Mutating a nanobody against the phosphocarrier protein HPr

The starting design was a 121-residue nanobody modelled against a mostly helical surface of the phosphocarrier protein HPr. All structures and binding outcomes here are predictions, with no experimental measurements behind them.

Target sequence: MPVRKAIVSAAIGLHARPAAVFVRAVTDSGLPVTIRKDGIDAVDARSLLEVMTADFNYGCEVELAVKESALPAGKSLGEAEAALSGLVELLASQKAS

Starting nanobody, numbered sequentially along the chain: EVQLVESGGGVVQPGGSLRLSCAASGFTDNSYWMYWYRQAAGIERELIASIKDDGTTDYVDSVKGRFTISRDNSENTMYLQMNSLRAEDTGLYYCAALSEDPPTGDWYEYWGQGTLVTVSS

In silico complex, binder last:
Amino acid sequence: MPVRKAIVSAAIGLHARPAAVFVRAVTDSGLPVTIRKDGIDAVDARSLLEVMTADFNYGCEVELAVKESALPAGKSLGEAEAALSGLVELLASQKAS
Amino acid sequence: EVQLVESGGGVVQPGGSLRLSCAASGFTDNSYWMYWYRQAAGIERELIASIKDDGTTDYVDSVKGRFTISRDNSENTMYLQMNSLRAEDTGLYYCAALSEDPPTGDWYEYWGQGTLVTVSS
Repeated sequence: MPVRKAIVSAAIGLHARPAAVFVRAVTDSGLPVTIRKDGIDAVDARSLLEVMTADFNYGCEVELAVKESALPAGKSLGEAEAALSGLVELLASQKAS
Repeated sequence: EVQLVESGGGVVQPGGSLRLSCAASGFTDNSYWMYWYRQAAGIERELIASIKDDGTTDYVDSVKGRFTISRDNSENTMYLQMNSLRAEDTGLYYCAALSEDPPTGDWYEYWGQGTLVTVSS
């Protein structure tokens, strides 16, 4: 199962603009990416509402995943791994702006 | 200039229905995401529903099955149909939008002024 850890670098956390940037990138990947932190079940990273309500605050370590059983037709595990790596970089790049 | 203007708030009995509107102006196309917040007295704003530019919707559990968010891109208007209203739904309801500026990749957030919903017997 493709999994990557990342740190939320946006000062306001995954709210408003940082959340929109992240959710758009997940949606554009065409993959059913989930995001979680310790203490909560994974939420759908394609949902702006779920991402913003789960309180992914500044400095939070999160886990991004794609279940192999949830891969859409025509998507490979390699594409999922690449997409998760790109999302990790995106989350790391969202500082105080 | 982008503006969001809410309307449709009012007083209704428990079990009643209201339909809120959010008229958006100043956007150059339909590539923005919209959502509703509500705020009861003494409580922080609560995000309750969202709708993407592709029509994908989502709701928090407390309103799921009772509220329906929708949008009419030809009128640049978002709606919140609220059914089976309860006293705890009382509050000020705000619409908001997130719009990407494609040349820069920046995103902008816009807020309306709010419309009051009171559910009382």

In CDR1, W33 lay against target A20, V23, R24 and L48, and Y35 also met that leucine. In CDR2, K52 hydrogen-bonded to target T27 and the R46 backbone, D53 formed a salt bridge with target R24, and D58 hydrogen-bonded to target S47 beside L49 and E50. In CDR3, L98 touched target A16, D106 paired with target R17, and W107 covered target R17, A20, V21 and R24. Framework L47 rested on target L49, M52 and T53, with framework V60 also reaching target L49.

Candidate 1, the S50A+D53S variant, was predicted to bind worse than the starting design, which remained the incumbent. Binder S50 had only grazed target L49, whereas D53 had paired with target R24. No reliable pose emerged. Losing the salt bridge was a plausible cause, but the mutations were not separated.

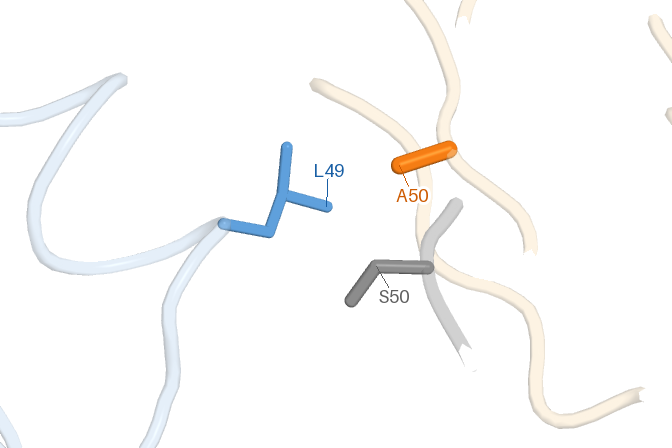
S50A beside target L49, with the old side chain in gray, the new one in orange and the target in blue. These views use one predicted model apiece and draw its polar contacts as dashes; some don't hold up in repeat predictions, and the text doesn't count them.

In candidate 2, the predicted effect of W107I+E109M on binding was negative. Binder W107 had spread along the target helix from R17 to R24, while E109 just brushed target A16. The variant could not be placed with confidence, perhaps because isoleucine offers much less surface than tryptophan.

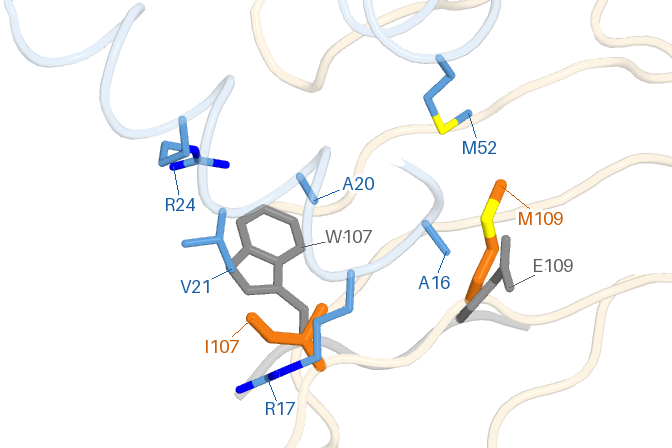
W107I+E109M laid onto the earlier pose, with target A16, R17, A20, V21, R24 and M52.

Candidate 3 carried W33F+Y35Q. Predicted outcome: a large gain of affinity. F33 kept the contacts with target A20, V23, R24 and L48, and Q35 still met target L48. Binder L98 picked up target A20, while binder L47 lost target T53. The smaller side chains may have seated the nanobody more snugly, though neither mutation could be credited alone. Both were carried forward in the new incumbent.

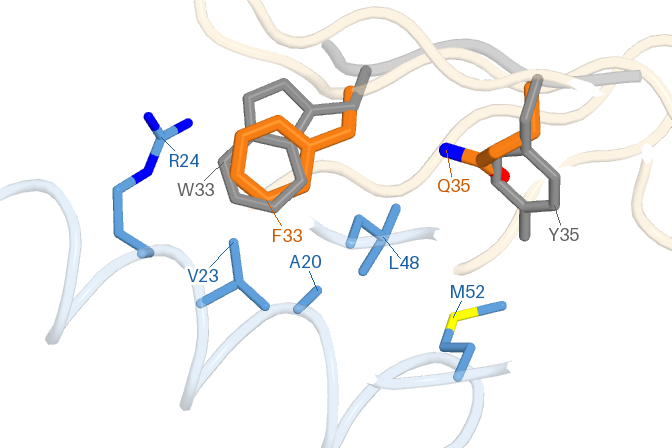
W33F+Y35Q among target A20, V23, R24, L48 and M52.

Swapped into the incumbent as candidate 4, F33I sharply impaired predicted binding and left no dependable pose. Isoleucine is also hydrophobic, but its branched shape probably could not span target A20, V23, R24 and L48 as the flat ring had.

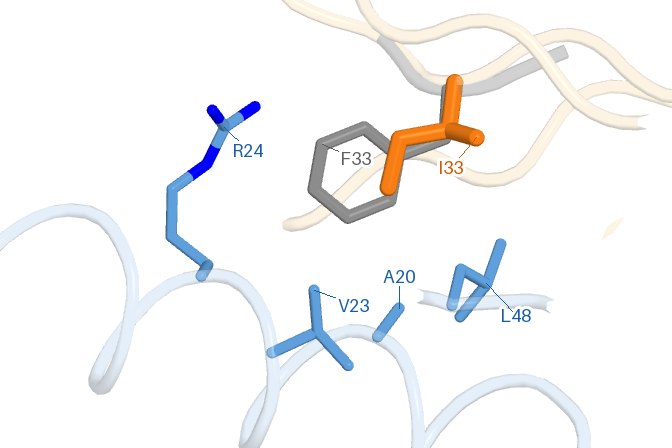
F33I laid onto the earlier pose, with target A20, V23, R24 and L48.

Candidate 5, the K52F+W107E variant, was predicted to bind far worse, and its placement was uncertain. Phenylalanine cannot supply lysine's hydrogen bonds to target T27 and R46. Glutamate might suit target R17 and R24 in charge, but lacks the broad face that had covered them. Either loss could have mattered.

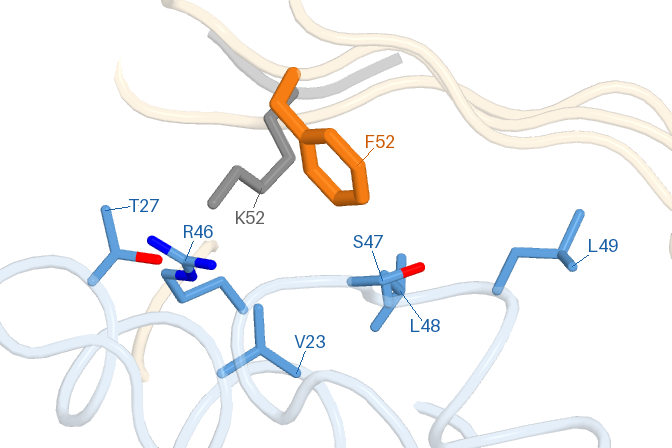
K52F overlaid on the earlier pose near target V23, T27 and R46 to L49.

In candidate 6, the computed effect of F33Y on binding was strongly negative. Adding only a hydroxyl left the complex unresolved. That polar group may have been costly to bury near target A20, V23 and L48, where the plain ring had sat.

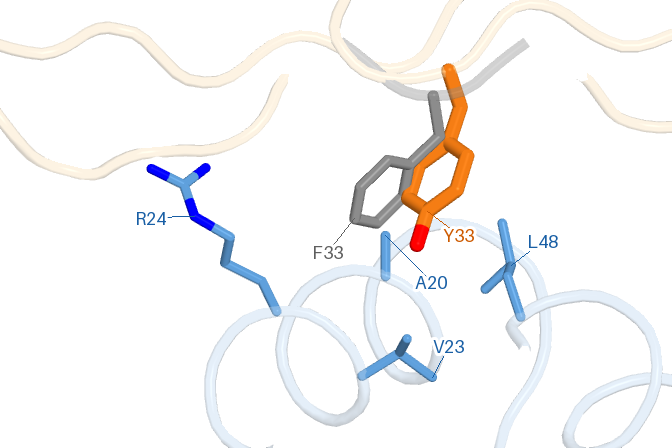
F33Y with target A20, V23, R24 and L48.

Candidate 7 carried Q35D. Predicted outcome: a large loss of affinity. Glutamine, like tyrosine before it, had rested on target L48, but aspartate gave no trustworthy pose. A short, charged side chain was probably a poor neighbour for that leucine.

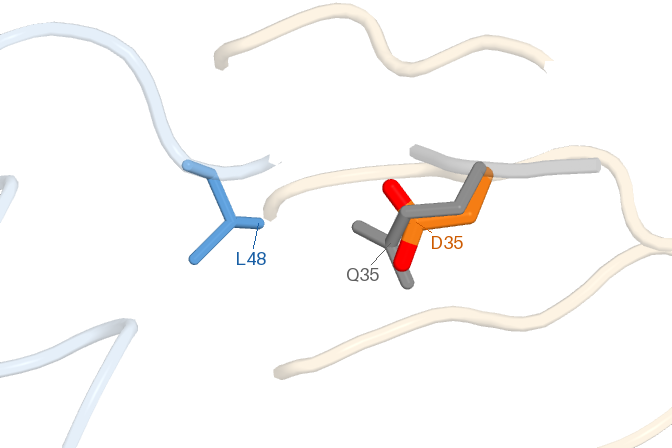
Q35D beside target L48.

Introduced as candidate 8, K52D+S99Q severely weakened predicted binding, and no clear pose was found. Binder S99 had made no lasting contact, so the loss of lysine's hydrogen bonds to target T27 and R46 seemed the likelier cause, although this pair could not establish it.

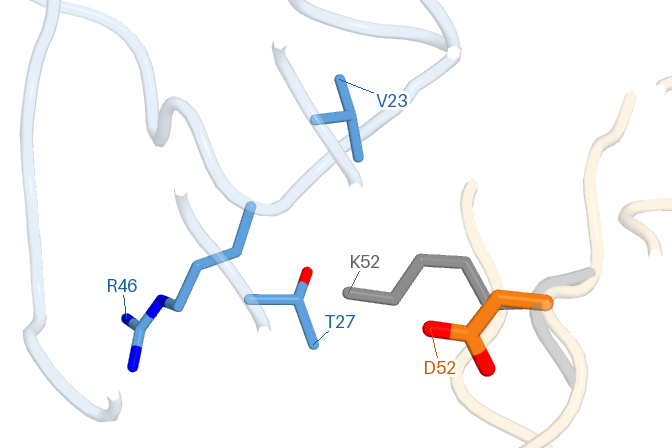
K52D laid onto the earlier pose, with target V23, T27 and R46.

Candidate 9, the S50M variant, was predicted to bind far worse. Serine had lightly touched target L49, and with methionine the nanobody could not be placed reliably. There may have been too little room for a long side chain.

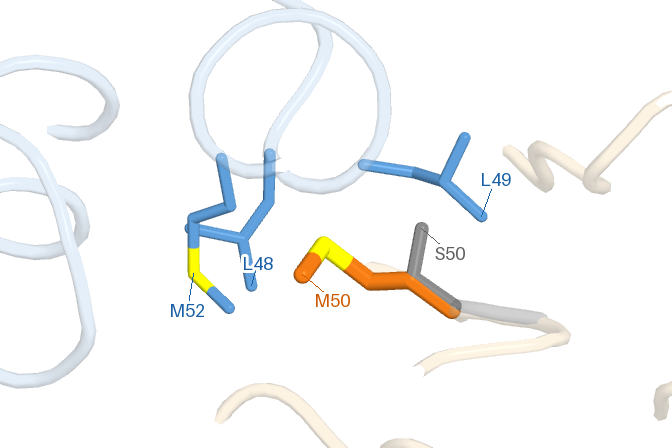
S50M overlaid on the earlier pose near target L48, L49 and M52.

In candidate 10, the predicted effect of D58K on binding was strongly negative. Aspartate had sat near the like charge of target E50, so reversal might have looked helpful. However, it had also hydrogen-bonded to target S47 and leaned on target L49. The lack of a convincing pose suggested that this fit mattered more than the repulsion.

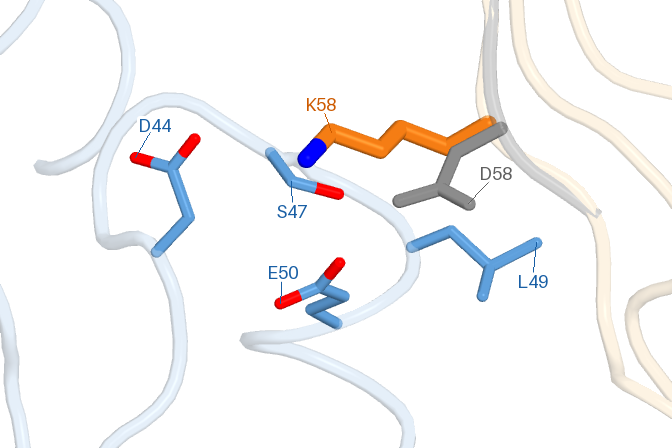
D58K laid onto the earlier pose, with target D44, S47, L49 and E50.

Candidate 11 carried W107Y. Predicted outcome: a large loss of affinity. The position stayed aromatic, yet the pose became uncertain. A single ring probably could not replace tryptophan's coverage of target A20, V21 and the flanking arginines.

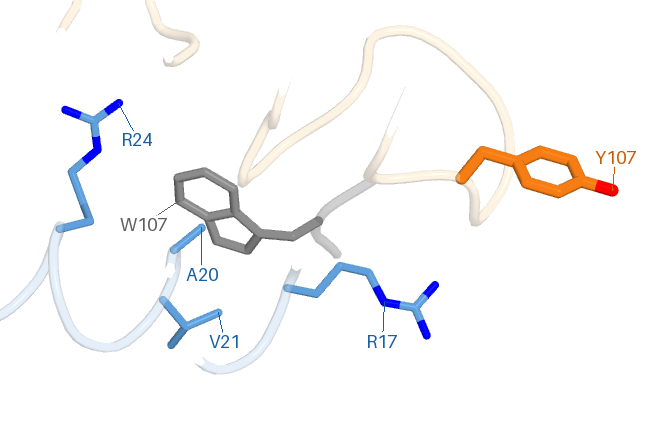
W107Y overlaid on the earlier pose near target R17, A20, V21 and R24.

Placed in the incumbent as candidate 12, D54S greatly impaired predicted binding and gave no settled pose. Binder D54 had only skimmed target T27, so the contacts did not explain a loss this large.

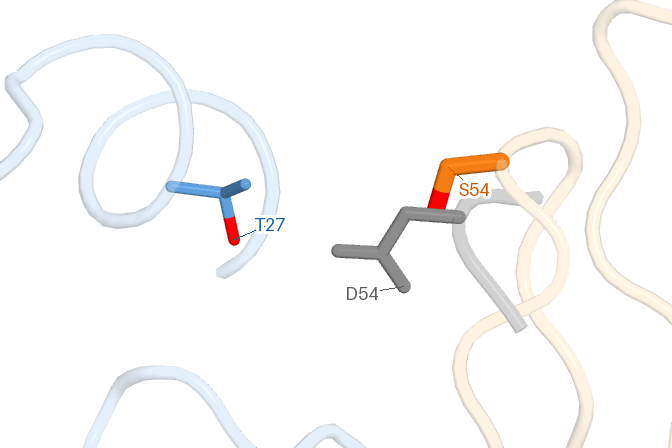
D54S beside target T27.

Candidate 13, the S50W+L98F variant, was predicted to bind far worse. Binder L98 had fitted against target A16, A20 and L48, and binder S50 lay at the edge of target L49. Both mutations added bulk, so crowding at either site could explain why no reliable complex formed in the model.

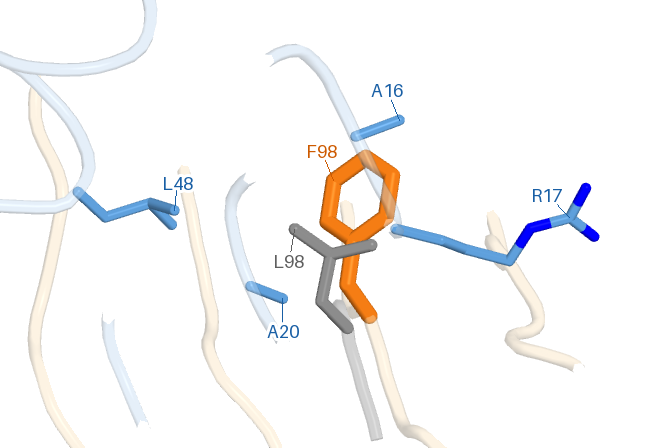
L98F laid onto the earlier pose, with target A16, R17, A20 and L48.

In candidate 14, the computed effect of K52D alone on binding was strongly negative, with no dependable pose. It was therefore damaging even without S99Q. Aspartate is short and cannot donate lysine's hydrogen bonds to target T27 and the R46 backbone, which likely accounted for the loss.

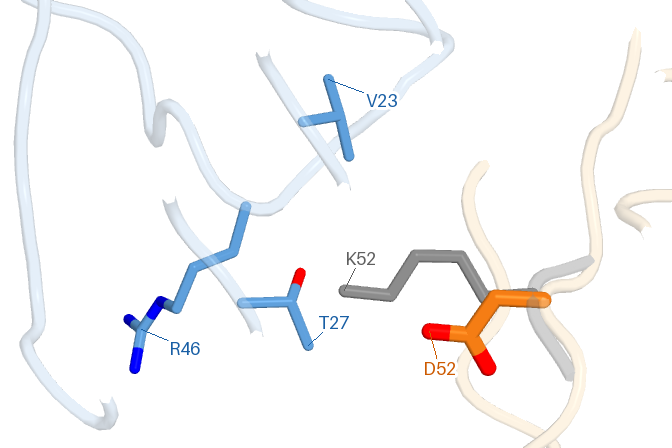
K52D overlaid on the earlier pose near target V23, T27 and R46.

Candidate 15 carried D106E. Predicted outcome: a gain of affinity. Although binder D106 had paired with target R17 at the start, it had no steady contact in the incumbent, and neither did the longer glutamate. Elsewhere, binder D58 gained packing against target E50, but the contacts offered no direct explanation. E106 joined F33 and Q35 in the new incumbent.

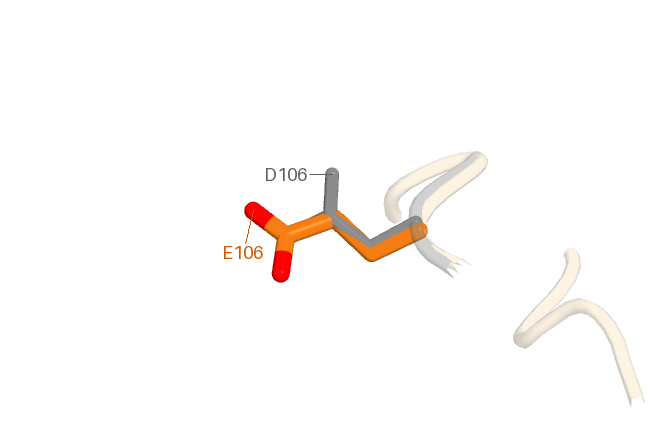
D106E, with no target residue close enough to be drawn.

Swapped in as candidate 16, F33Y+D58K sharply impaired predicted binding. K58 formed a salt bridge with target E50 and touched target L49 and T53, but the hydrogen bond to target S47 vanished and the pose shifted. Y33 lay on target L48 and L49, away from A20, V23 and R24. Binder Q35 moved from target L48 to M52, binder L47 traded target L49 for T53, and binder T56 reached target L49. Binder K52 lost its bond to target T27. The new contacts apparently did not repay those surrendered.

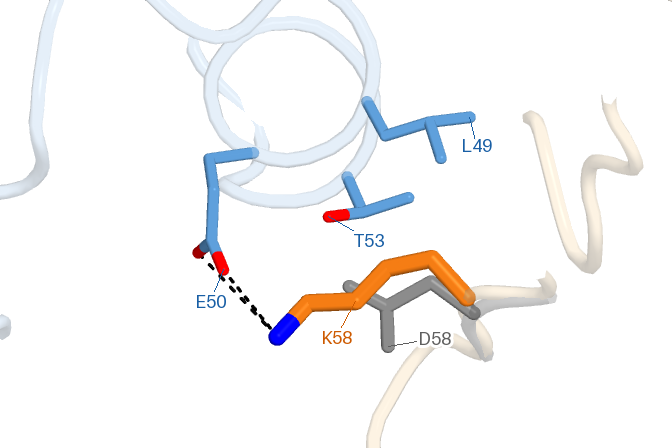
D58K with target L49, E50 and T53, the old binder laid onto the new pose.

Candidate 17, the D53Y+Y59D variant, was predicted to bind far worse. Y53 replaced the salt bridge to target R24 with a hydrogen bond and packing, while binder position 59 still only grazed target L49. Binder E100 took up a salt bridge with target R24, but Q35 lost its packing against target L48, and D58 against target E50. That loosening may have contributed, though neither mutation was tested alone.

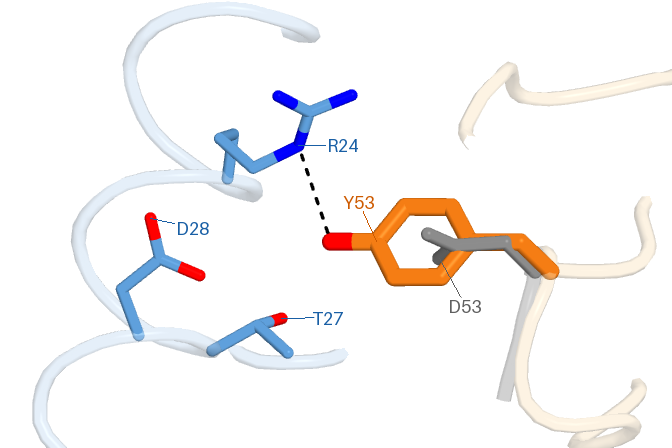
D53Y with target R24, T27 and D28.

The best design overall was candidate 15, carrying W33F+Y35Q+D106E. It was predicted to bind far better than the start, with moderate confidence in the modelled interface.

Final sequence: EVQLVESGGGVVQPGGSLRLSCAASGFTDNSYFMQWYRQAAGIERELIASIKDDGTTDYVDSVKGRFTISRDNSENTMYLQMNSLRAEDTGLYYCAALSEDPPTGEWYEYWGQGTLVTVSS

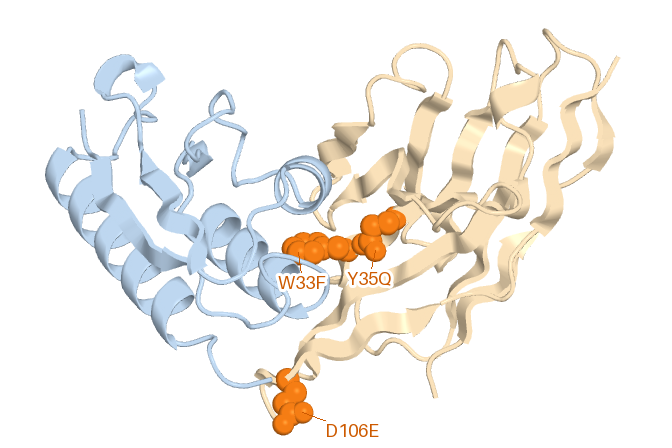
The whole final complex, with the target in pale blue, the binder in pale orange and the side chains changed by W33F+Y35Q+D106E as orange spheres.

The predictions favored a binder that covered target A20, V21, V23 and L48 with closely fitted hydrophobic side chains: phenylalanine at 33, leucine at 98 and tryptophan at 107, with neutral glutamine alongside at 35. Around these, they favored keeping lysine at 52 for hydrogen bonds to target T27 and R46, aspartate at 53 opposite target R24, and aspartate at 58 for target S47. Support for binder positions 53 and 98 came only from paired mutations. Aspartate at binder position 54 and glutamate at 106 were also preferred, for reasons the contacts left unclear.

On the binder, the predictions argued against isoleucine or tyrosine at 33, aspartate at 35 or 52, bulk at 50 and a smaller side chain at 107. They also disfavored lysine at 58, even when it reached target E50.